Target, a DUF192 domain-containing protein from Aeromicrobium: MTRLIVDGRDVAPVEIADTARSRRRGLLGRDGIDGALWLRPCRHVHGLRMRFDLDIAHVTRSGHVIAVDVLRRNRLGSFQRGTASIIEAERGAFEQWGLVAGSHVAAEPAS

Starting binder, a nanobody: QVQLQESGGGLVQAGGSLRLSCAASGNISNIYRIGWYRQAPGKEREFVAAIDRNGDANYADSVKGRFTISRDNAKNTVYLQMNSLKPEDTAVYYCASGGGAYWGQGTQVTVSS

Co-folded model of the target and the binder:
């Protein structure tokens, strides 16, 4: 299982959505997620027809978090200049992981 | 930080009821969403129910109408009321925070026919 690394700390499992189908699907139809979904490439997301609220992070190509935000169900996500990919998780998860604007994030295989 | 401890599991006949409790050692109000998952032998862990800080709940289709989740922030506890139990509900039930940062050790629920 791929792991989400936040500022050098292994914090959670992460699923990588790097195909057009997986990015379009996102977390639709799910009741939650263990860890995060990392949409790569991705510049914008929406919460339409989602069953739960999300934390989202806007990430540069180099893995720097530009901004974090809450995406409520049935709302469109904000636009952030410089976004190359987006990390989604259940609302409240980023606080537990210490994922904030200015963090560095990576995805690494589990040892 | 936060430790989660499940209780209320046991043996019950089909058609019966159980109430599971999930007590937190820390301030549960810092956990936006908390829920229940279950794992039967030889199966993958599956979602059962979750409730957020505002009291909005969602349920797996297999338990809708039979299970009710509730949250008492003053008592640092989340409850799962399980009615009309079926043998298929037999599993270890885990309490967990959204995002997977905190997990309990599990409580066994066994439903006999």
């Amino acid at each position: 299982m791929t792991r989400l690394i936040v500022d050098g700390r292994d914090v959670a499992p992460v699923e990588i959505a790097d195909t057009a189908r997986s990015r379009r699907r996102g977390l639709l139809g799910r009741d939650g997620i263990d860890g995060a979904l990392w949409l790569r490439p991705c510049r914008h997301v929406h919460g339409l027809r989602m069953r739960f609220d999300l934390d989202i992070a806007h990430v540069t190509r180099s893995g720097h978090v530009i901004a974090v935000d809450v995406l409520r169900r049935n709302r469109l996500g904000s636009f952030q200049r410089g976004t190359a990919s987006i990390i989604e998780a259940e609302r409240g998860a980023f606080e537990q992981w210490g994922l904030v604007a200015g963090s560095h994030v990576a995805a690494e295989p589990a040892s | 930080q936060v430790q989660l401890q499940e209780s209320g599991g046991g043996l019950v006949q089909a058609g019966g009821s159980l109430r599971l409790s999930c007590a937190a050692s820390g301030n549960i109000s810092n956990i936006y969403r908390i829920g229940w998952y279950r794992q039967a032998p030889g199966k993958e862990r599956e979602f059962v129910a979750a409730i957020d800080r505002n009291g909005d709940a969602n349920y797996a289709d297999s338990v809708k109408g039979r299970f009710t989740i509730s949250r008492d922030n003053a008592k640092n506890t989340v409850y799962l009321q399980m009615n009309s139990l079926k043998p298929e509900d037999t599993a270890v039930y885990y309490c967990a925070s959204g995002g997977g940062a905190y997990w309990g050790q599990g409580t066994q629920v066994t439903v006999s026919s």

The site combines the target's loops at Asp31–Gly35, Arg51–Asp53 and Arg72–Arg73 with the partly helical stretch from Glu90 to Trp97. The nanobody meets it mainly through its three variable loops, CDR1, CDR2 and CDR3. Numbering runs sequentially along each chain and follows no antibody scheme.

All structures and outcomes here come from computation, and none is measured. Each step makes substitutions in the parent sequence, the best binder so far.

Step 1 combines Tyr32Phe (CDR1), Asp56Ser (CDR2) and Gly98Ala (CDR3). Tyr32 packs against and hydrogen-bonds to target Arg91, Asp56 forms a salt bridge with target Arg73, and Gly98's backbone hydrogen-bonds to target Gln96. Do these substitutions improve binding?

Prediction: No, binding worsens. The variant has no reliable placement on the target, so there are no contacts to explain the loss.

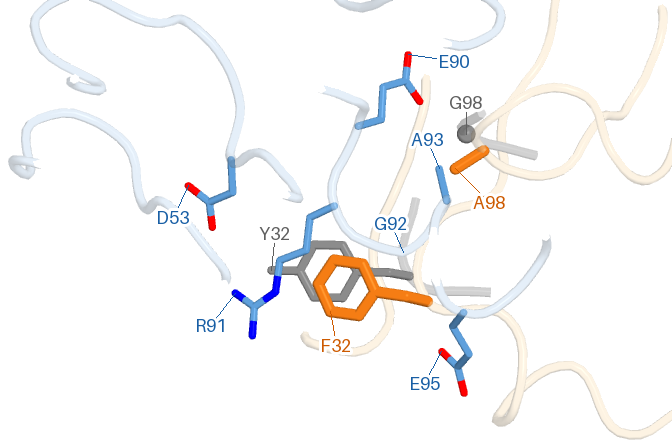
Tyr32Phe and Gly98Ala near target Glu90, Arg91 and Ala93, with old side chains gray, new ones orange and target residues blue. Dashes in these pictures mark polar contacts in a single prediction; some don't hold up in repeat predictions, and the text doesn't count them.

Step 2 tries Arg33Phe, Tyr59Arg and Ser97Gly. Arg33, in CDR1, salt-bridges target Glu90, hydrogen-bonds to target Asp31's backbone and rests on target Phe52. Tyr59 grazes target Asp31, and Ser97 hydrogen-bonds to target Gln96. True or false: the variant binds less well than the parent sequence.

Prediction: True, much less well, and its position is uncertain. Phenylalanine cannot supply arginine's charge or hydrogen bonds, though the other substitutions may also matter.

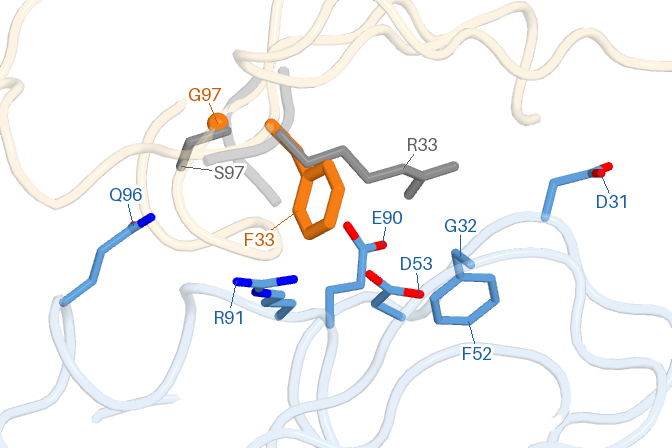
Arg33Phe and Ser97Gly overlaid on the parent's pose, near target Asp31, Glu90 and Gln96.

Step 3 makes Arg33Glu, Gly98Ser and Gly100Asp, changing the partners of target Glu90 and Gln96 and a glycine that brushes target Asp34. Indicate whether this raises, lowers or preserves binding.

Prediction: Lowers it sharply, leaving no dependable complex. Two new carboxylates facing an acidic patch plausibly cause repulsion.

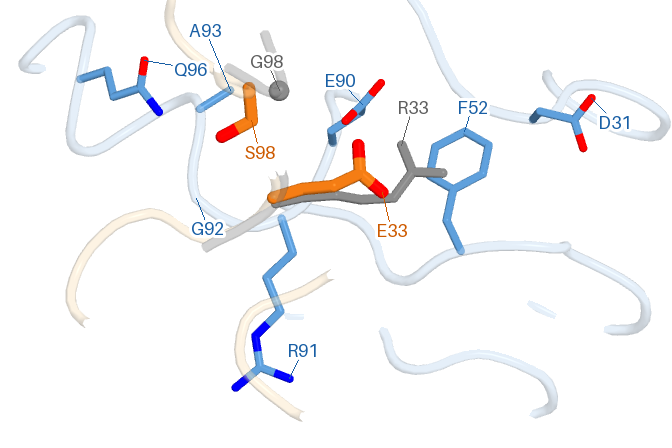
Arg33Glu and Gly98Ser overlaid on the parent's pose, near target Asp31, Glu90 and Gln96.

Step 4 brings Asn58Leu, Gly98Val and Gly99Gln. Asn58 skims target Asp31, Gly98 bonds to target Gln96, and Gly99 lightly touches several target residues, including Gly35, Glu90 and Trp97. Does the set improve binding?

Prediction: No, binding is far worse, with no settled arrangement. Gly99's many neighbours suggest a recess too tight for a side chain.

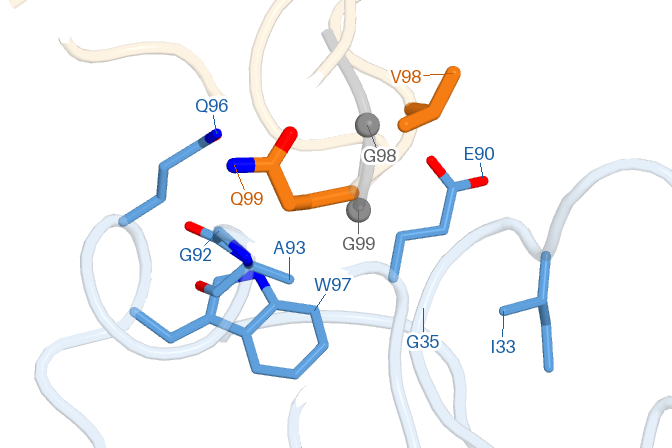
Gly99Gln and Gly98Val overlaid on the parent's pose, near target Gly35, Glu90 and Trp97.

Step 5 alters CDR2 with Asp56Asn, Asn58Arg and Tyr59Phe. Asp56 pairs with target Arg73, while the other two just reach target Asp31. True or false: binding falls below the parent's.

Prediction: True, far below, and the variant cannot be placed confidently. Arg58 may be unwelcome near target Arg51 and Arg73, but its effect is not isolated.

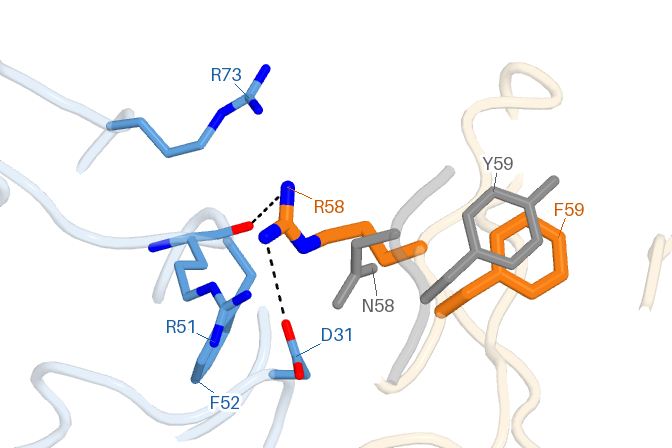
Asn58Arg and Tyr59Phe near target Asp31, Arg51 and Arg73.

Step 6 makes Tyr32Phe alone, removing the hydroxyl from the ring that packs against and hydrogen-bonds to target Arg91. Does this raise, lower or preserve binding?

Prediction: Preserves it. Phe32 still lies against target Arg91, suggesting that the hydrogen bond adds little. The parent sequence stays unchanged.

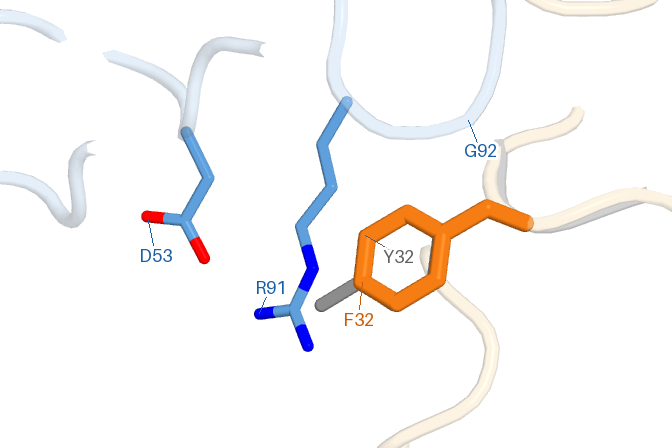
Tyr32Phe beside target Arg91 and Gly92.

Step 7 joins Arg33Tyr, Gly99Thr and Ala101His. Arg33 holds target Asp31 and Glu90, Gly99 lies near target Gly35, and Ala101 leans on target Gln96. Do they improve binding?

Prediction: No, it becomes much worse, with no trustworthy fit. Losing the arginine's charge or crowding position 99 could each be responsible.

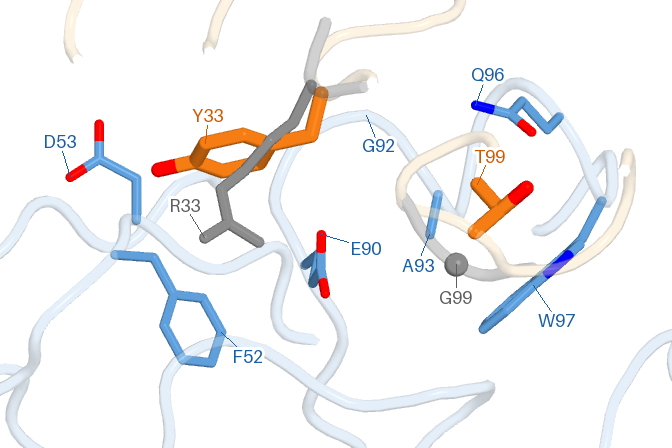
Arg33Tyr and Gly99Thr overlaid on the parent's pose, near target Phe52, Glu90 and Trp97.

Step 8 combines Tyr32Phe, Gly98Ala and Gly100Met, at positions touching target Arg91, Gln96 and, faintly, Asp34, respectively. True or false: the binder no longer binds as well as its parent.

Prediction: False; it binds better and becomes the parent sequence. Phe32 stays on target Arg91, and Ala98 trades the backbone hydrogen bond for packing against target Glu90, Gly92 and Ala93. Met100 finds no lasting partner, and Ala101 leaves target Gln96. Since Phe32 is neutral alone, the gain probably comes from CDR3, perhaps from alanine's methyl filling a small gap. Step 1 also includes Ala98, however, so context matters.

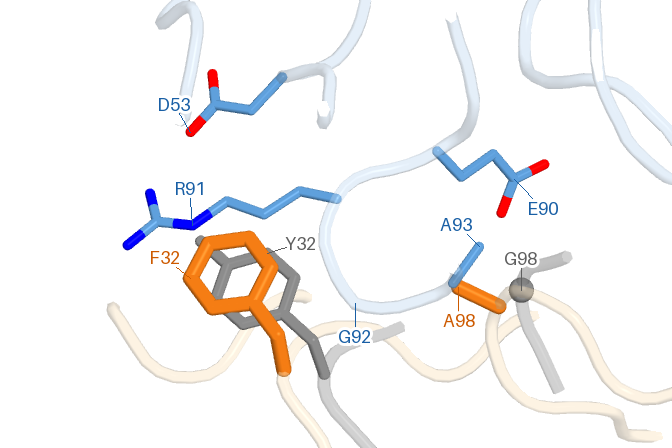
Gly98Ala and Tyr32Phe near target Glu90, Arg91, Gly92 and Ala93.

Step 9 makes Ala57Thr at a CDR2 position with no stable target contact. Indicate whether binding rises, falls or holds.

Prediction: It holds about level. Thr57 makes no steady contact either, and it is not kept.

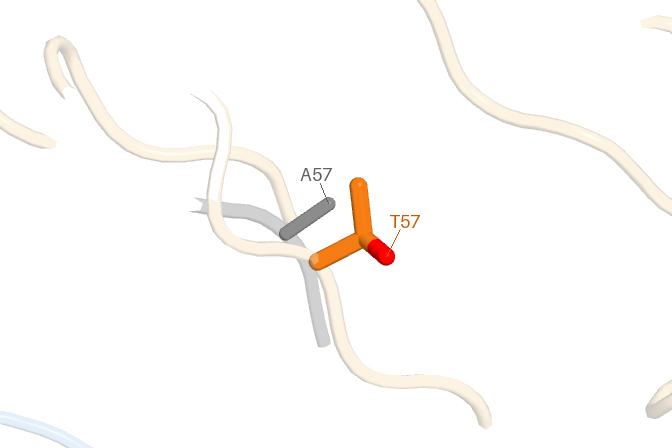
Ala57Thr, with no target residue close enough to draw.

Step 10 tries Arg33Leu, Asp56Leu and Asn58Ser. The first two residues salt-bridge target Glu90 and Arg73, respectively, and Asn58 now hydrogen-bonds to target Arg51's backbone. Does this improve binding?

Prediction: No, it is far weaker, and the binding position is unresolved. Two leucines facing charged groups are a likely mismatch.

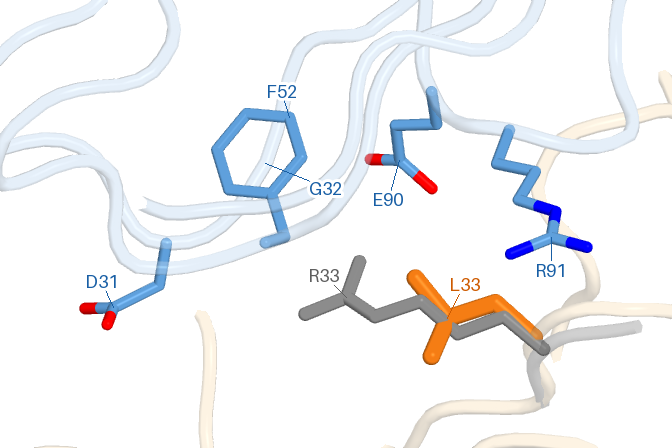
Arg33Leu overlaid on the parent's pose, near target Asp31, Phe52 and Glu90.

Step 11 makes Asn54Asp, Asp56Ser and Tyr59Trp in CDR2. Asn54 has no regular partner, Asp56 pairs with target Arg73, and Tyr59 grazes target Asp31. True or false: the variant binds less well than its parent.

Prediction: False; it binds better, and all three carry forward. Asp54, Ser56 and Trp59 only brush target Arg72, Arg73 and Asp31, respectively, while Arg33 gains packing on target Glu90. Moving the negative charge toward target Arg72 may help, though such light contacts explain little. The parent now holds all three substitutions from step 1, showing how much their effect depends on the surrounding sequence.

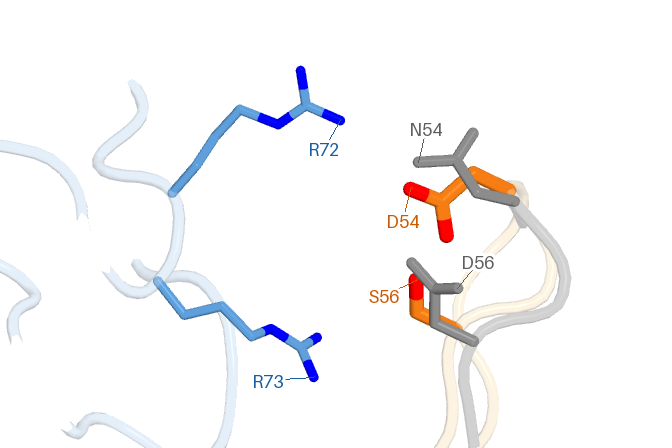
Asp56Ser and Asn54Asp near target Arg72 and Arg73.

Step 12 combines Asn30Lys (CDR1) with Arg53Leu and Ala57Thr (CDR2). Asn30 skims target Glu95, Arg53 has no steady contact, and Ala57 now just reaches target Arg73. Indicate whether this raises, lowers or preserves binding.

Prediction: Raises it, giving a new parent sequence. Thr57 makes a backbone hydrogen bond to target Arg73, and Asn58 packs on target Arg51. Lys30 remains marginal and Leu53 unengaged. CDR2 may sit more snugly, but Thr57 is neutral in step 9 and cannot claim sole credit.

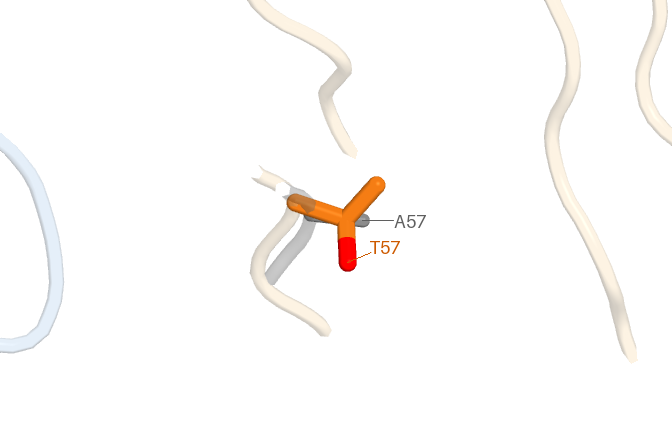
Ala57Thr, shown with no target residue in drawing range.

Step 13 makes Phe32Tyr, Ile34Val and Asn58Tyr. Phe32 rests on target Arg91, Ile34 has no steady target contact, and Asn58 both packs on target Arg51 and hydrogen-bonds to target Asp31's backbone. Do these improve binding?

Prediction: No, it drops steeply. Tyr32 keeps its packing and Val34 stays unengaged. Tyr58 abandons asparagine's partners to pack on target Phe52 and hydrogen-bond to target Arg73. Ser56 also bonds to that arginine, but Thr57 lets go of it. The larger ring at 58 may shift CDR2, although Val34 could also disturb the fold.

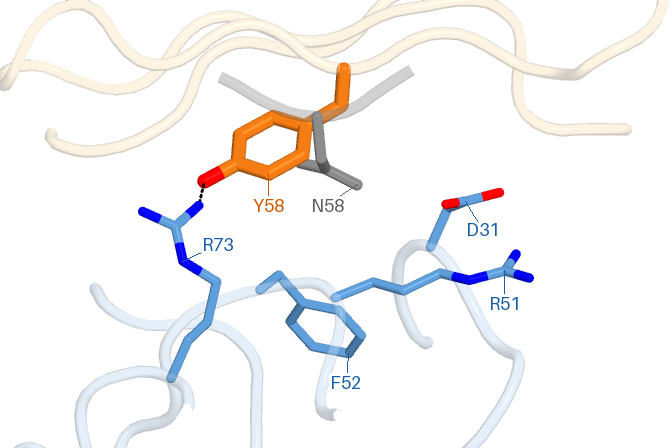
Asn58Tyr among target Asp31, Arg51, Phe52 and Arg73.

Step 14 makes Ala101Lys alone, at a CDR3 position currently without a lasting contact. True or false: binding is weaker than the parent's.

Prediction: False; it is stronger, and Lys101 is kept. Lysine packs on target Gln96 and Trp97, probably because its long hydrocarbon stem reaches where alanine cannot. Lys30 and Ser97 also engage target Gln96, and Phe32 reaches target Gly92. Arg33 loses packing on target Phe52 but escapes the like charge of target Arg73, while Gly99 gives up a backbone bond to target Trp97.

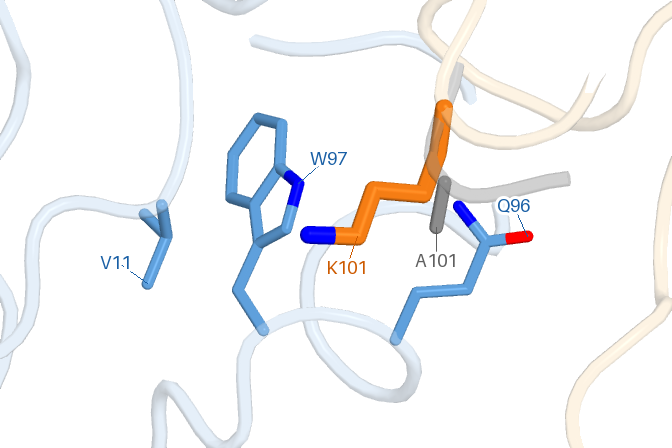
Ala101Lys near target Val11, Gln96 and Trp97.

Step 15 makes Asp52Pro, replacing a CDR2 carboxylate that lies close to the like-charged target Asp53. Does this raise, lower or preserve binding?

Prediction: Lowers it greatly, with no convincing placement. Proline removes the repulsion, but its rigid ring and missing backbone NH may distort CDR2.

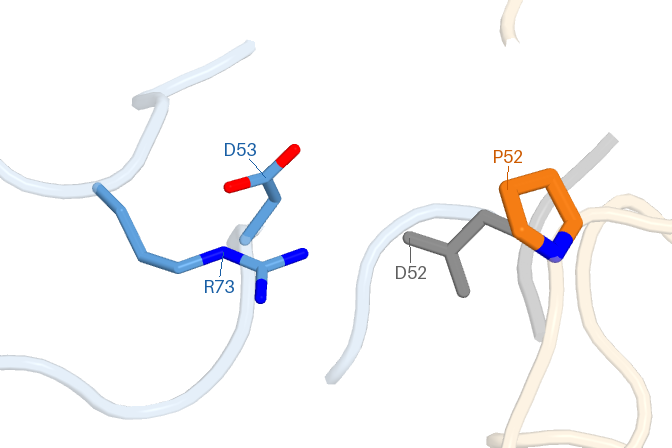
Asp52Pro overlaid on the parent's pose, near target Asp53 and Arg73.

Step 16 combines Arg33Lys, Asp54Leu and Gly99Phe. Arg33 grips target Asp31 and Glu90. Asp54, though near target Asp53, now salt-bridges target Arg72 and Arg91. Gly99's backbone hydrogen-bonds to target Gly35 and Glu90. Does the combination improve binding?

Prediction: No, it is far worse, and no reliable complex emerges. Lysine keeps the charge but lacks arginine's forked hydrogen-bonding group, leucine cannot form salt bridges, and phenylalanine probably overfills the recess. Their shares cannot be separated.

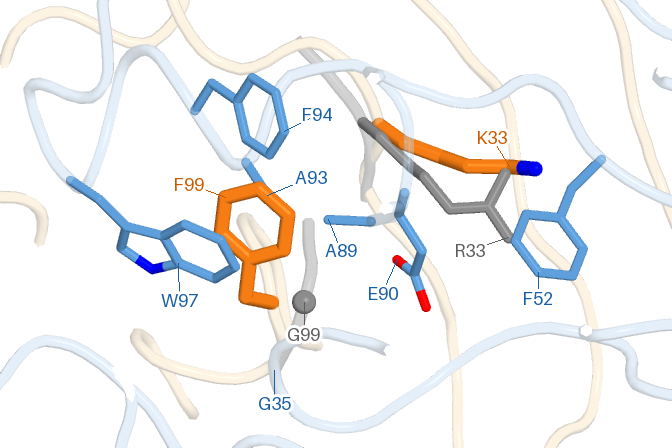
Gly99Phe and Arg33Lys overlaid on the parent's pose, near target Gly35, Phe52, Glu90 and Trp97.

The best design comes from step 14. It has a confidently modelled interface and is predicted to bind far better than the starting nanobody.

Final sequence: QVQLQESGGGLVQAGGSLRLSCAASGNISKIFRIGWYRQAPGKEREFVAAIDLDGSTNWADSVKGRFTISRDNAKNTVYLQMNSLKPEDTAVYYCASAGMKYWGQGTQVTVSS

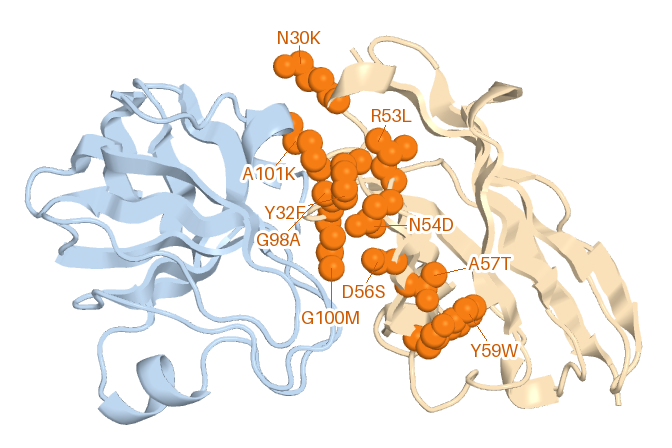
The final complex, with the target pale blue, the binder pale orange and side chains that differ from the start as orange spheres.

Against this target, the predictions favor a binder with Arg33 spanning target Asp31 and Glu90, Gly99 bringing its backbone close to target Gly35 and Glu90, and a compact, polar Asn58 beside target Asp31 and Arg51. Every variant replacing one of these has much weaker predicted binding, though always alongside other substitutions.

Around that core, they favor an aromatic ring at binder position 32 on target Arg91, an acid at 54 facing target Arg72 and Arg91, and a small alanine at 98 against target Gly92 and Ala93. Ser97 and Tyr102 hold target Gln96, and lysine at 101, the only gain isolated to one substitution, covers target Gln96 and Trp97. The predictions argue against proline at 52 and, less directly, against bulk at 58 or 99 and added negative charge facing the target's acidic patch.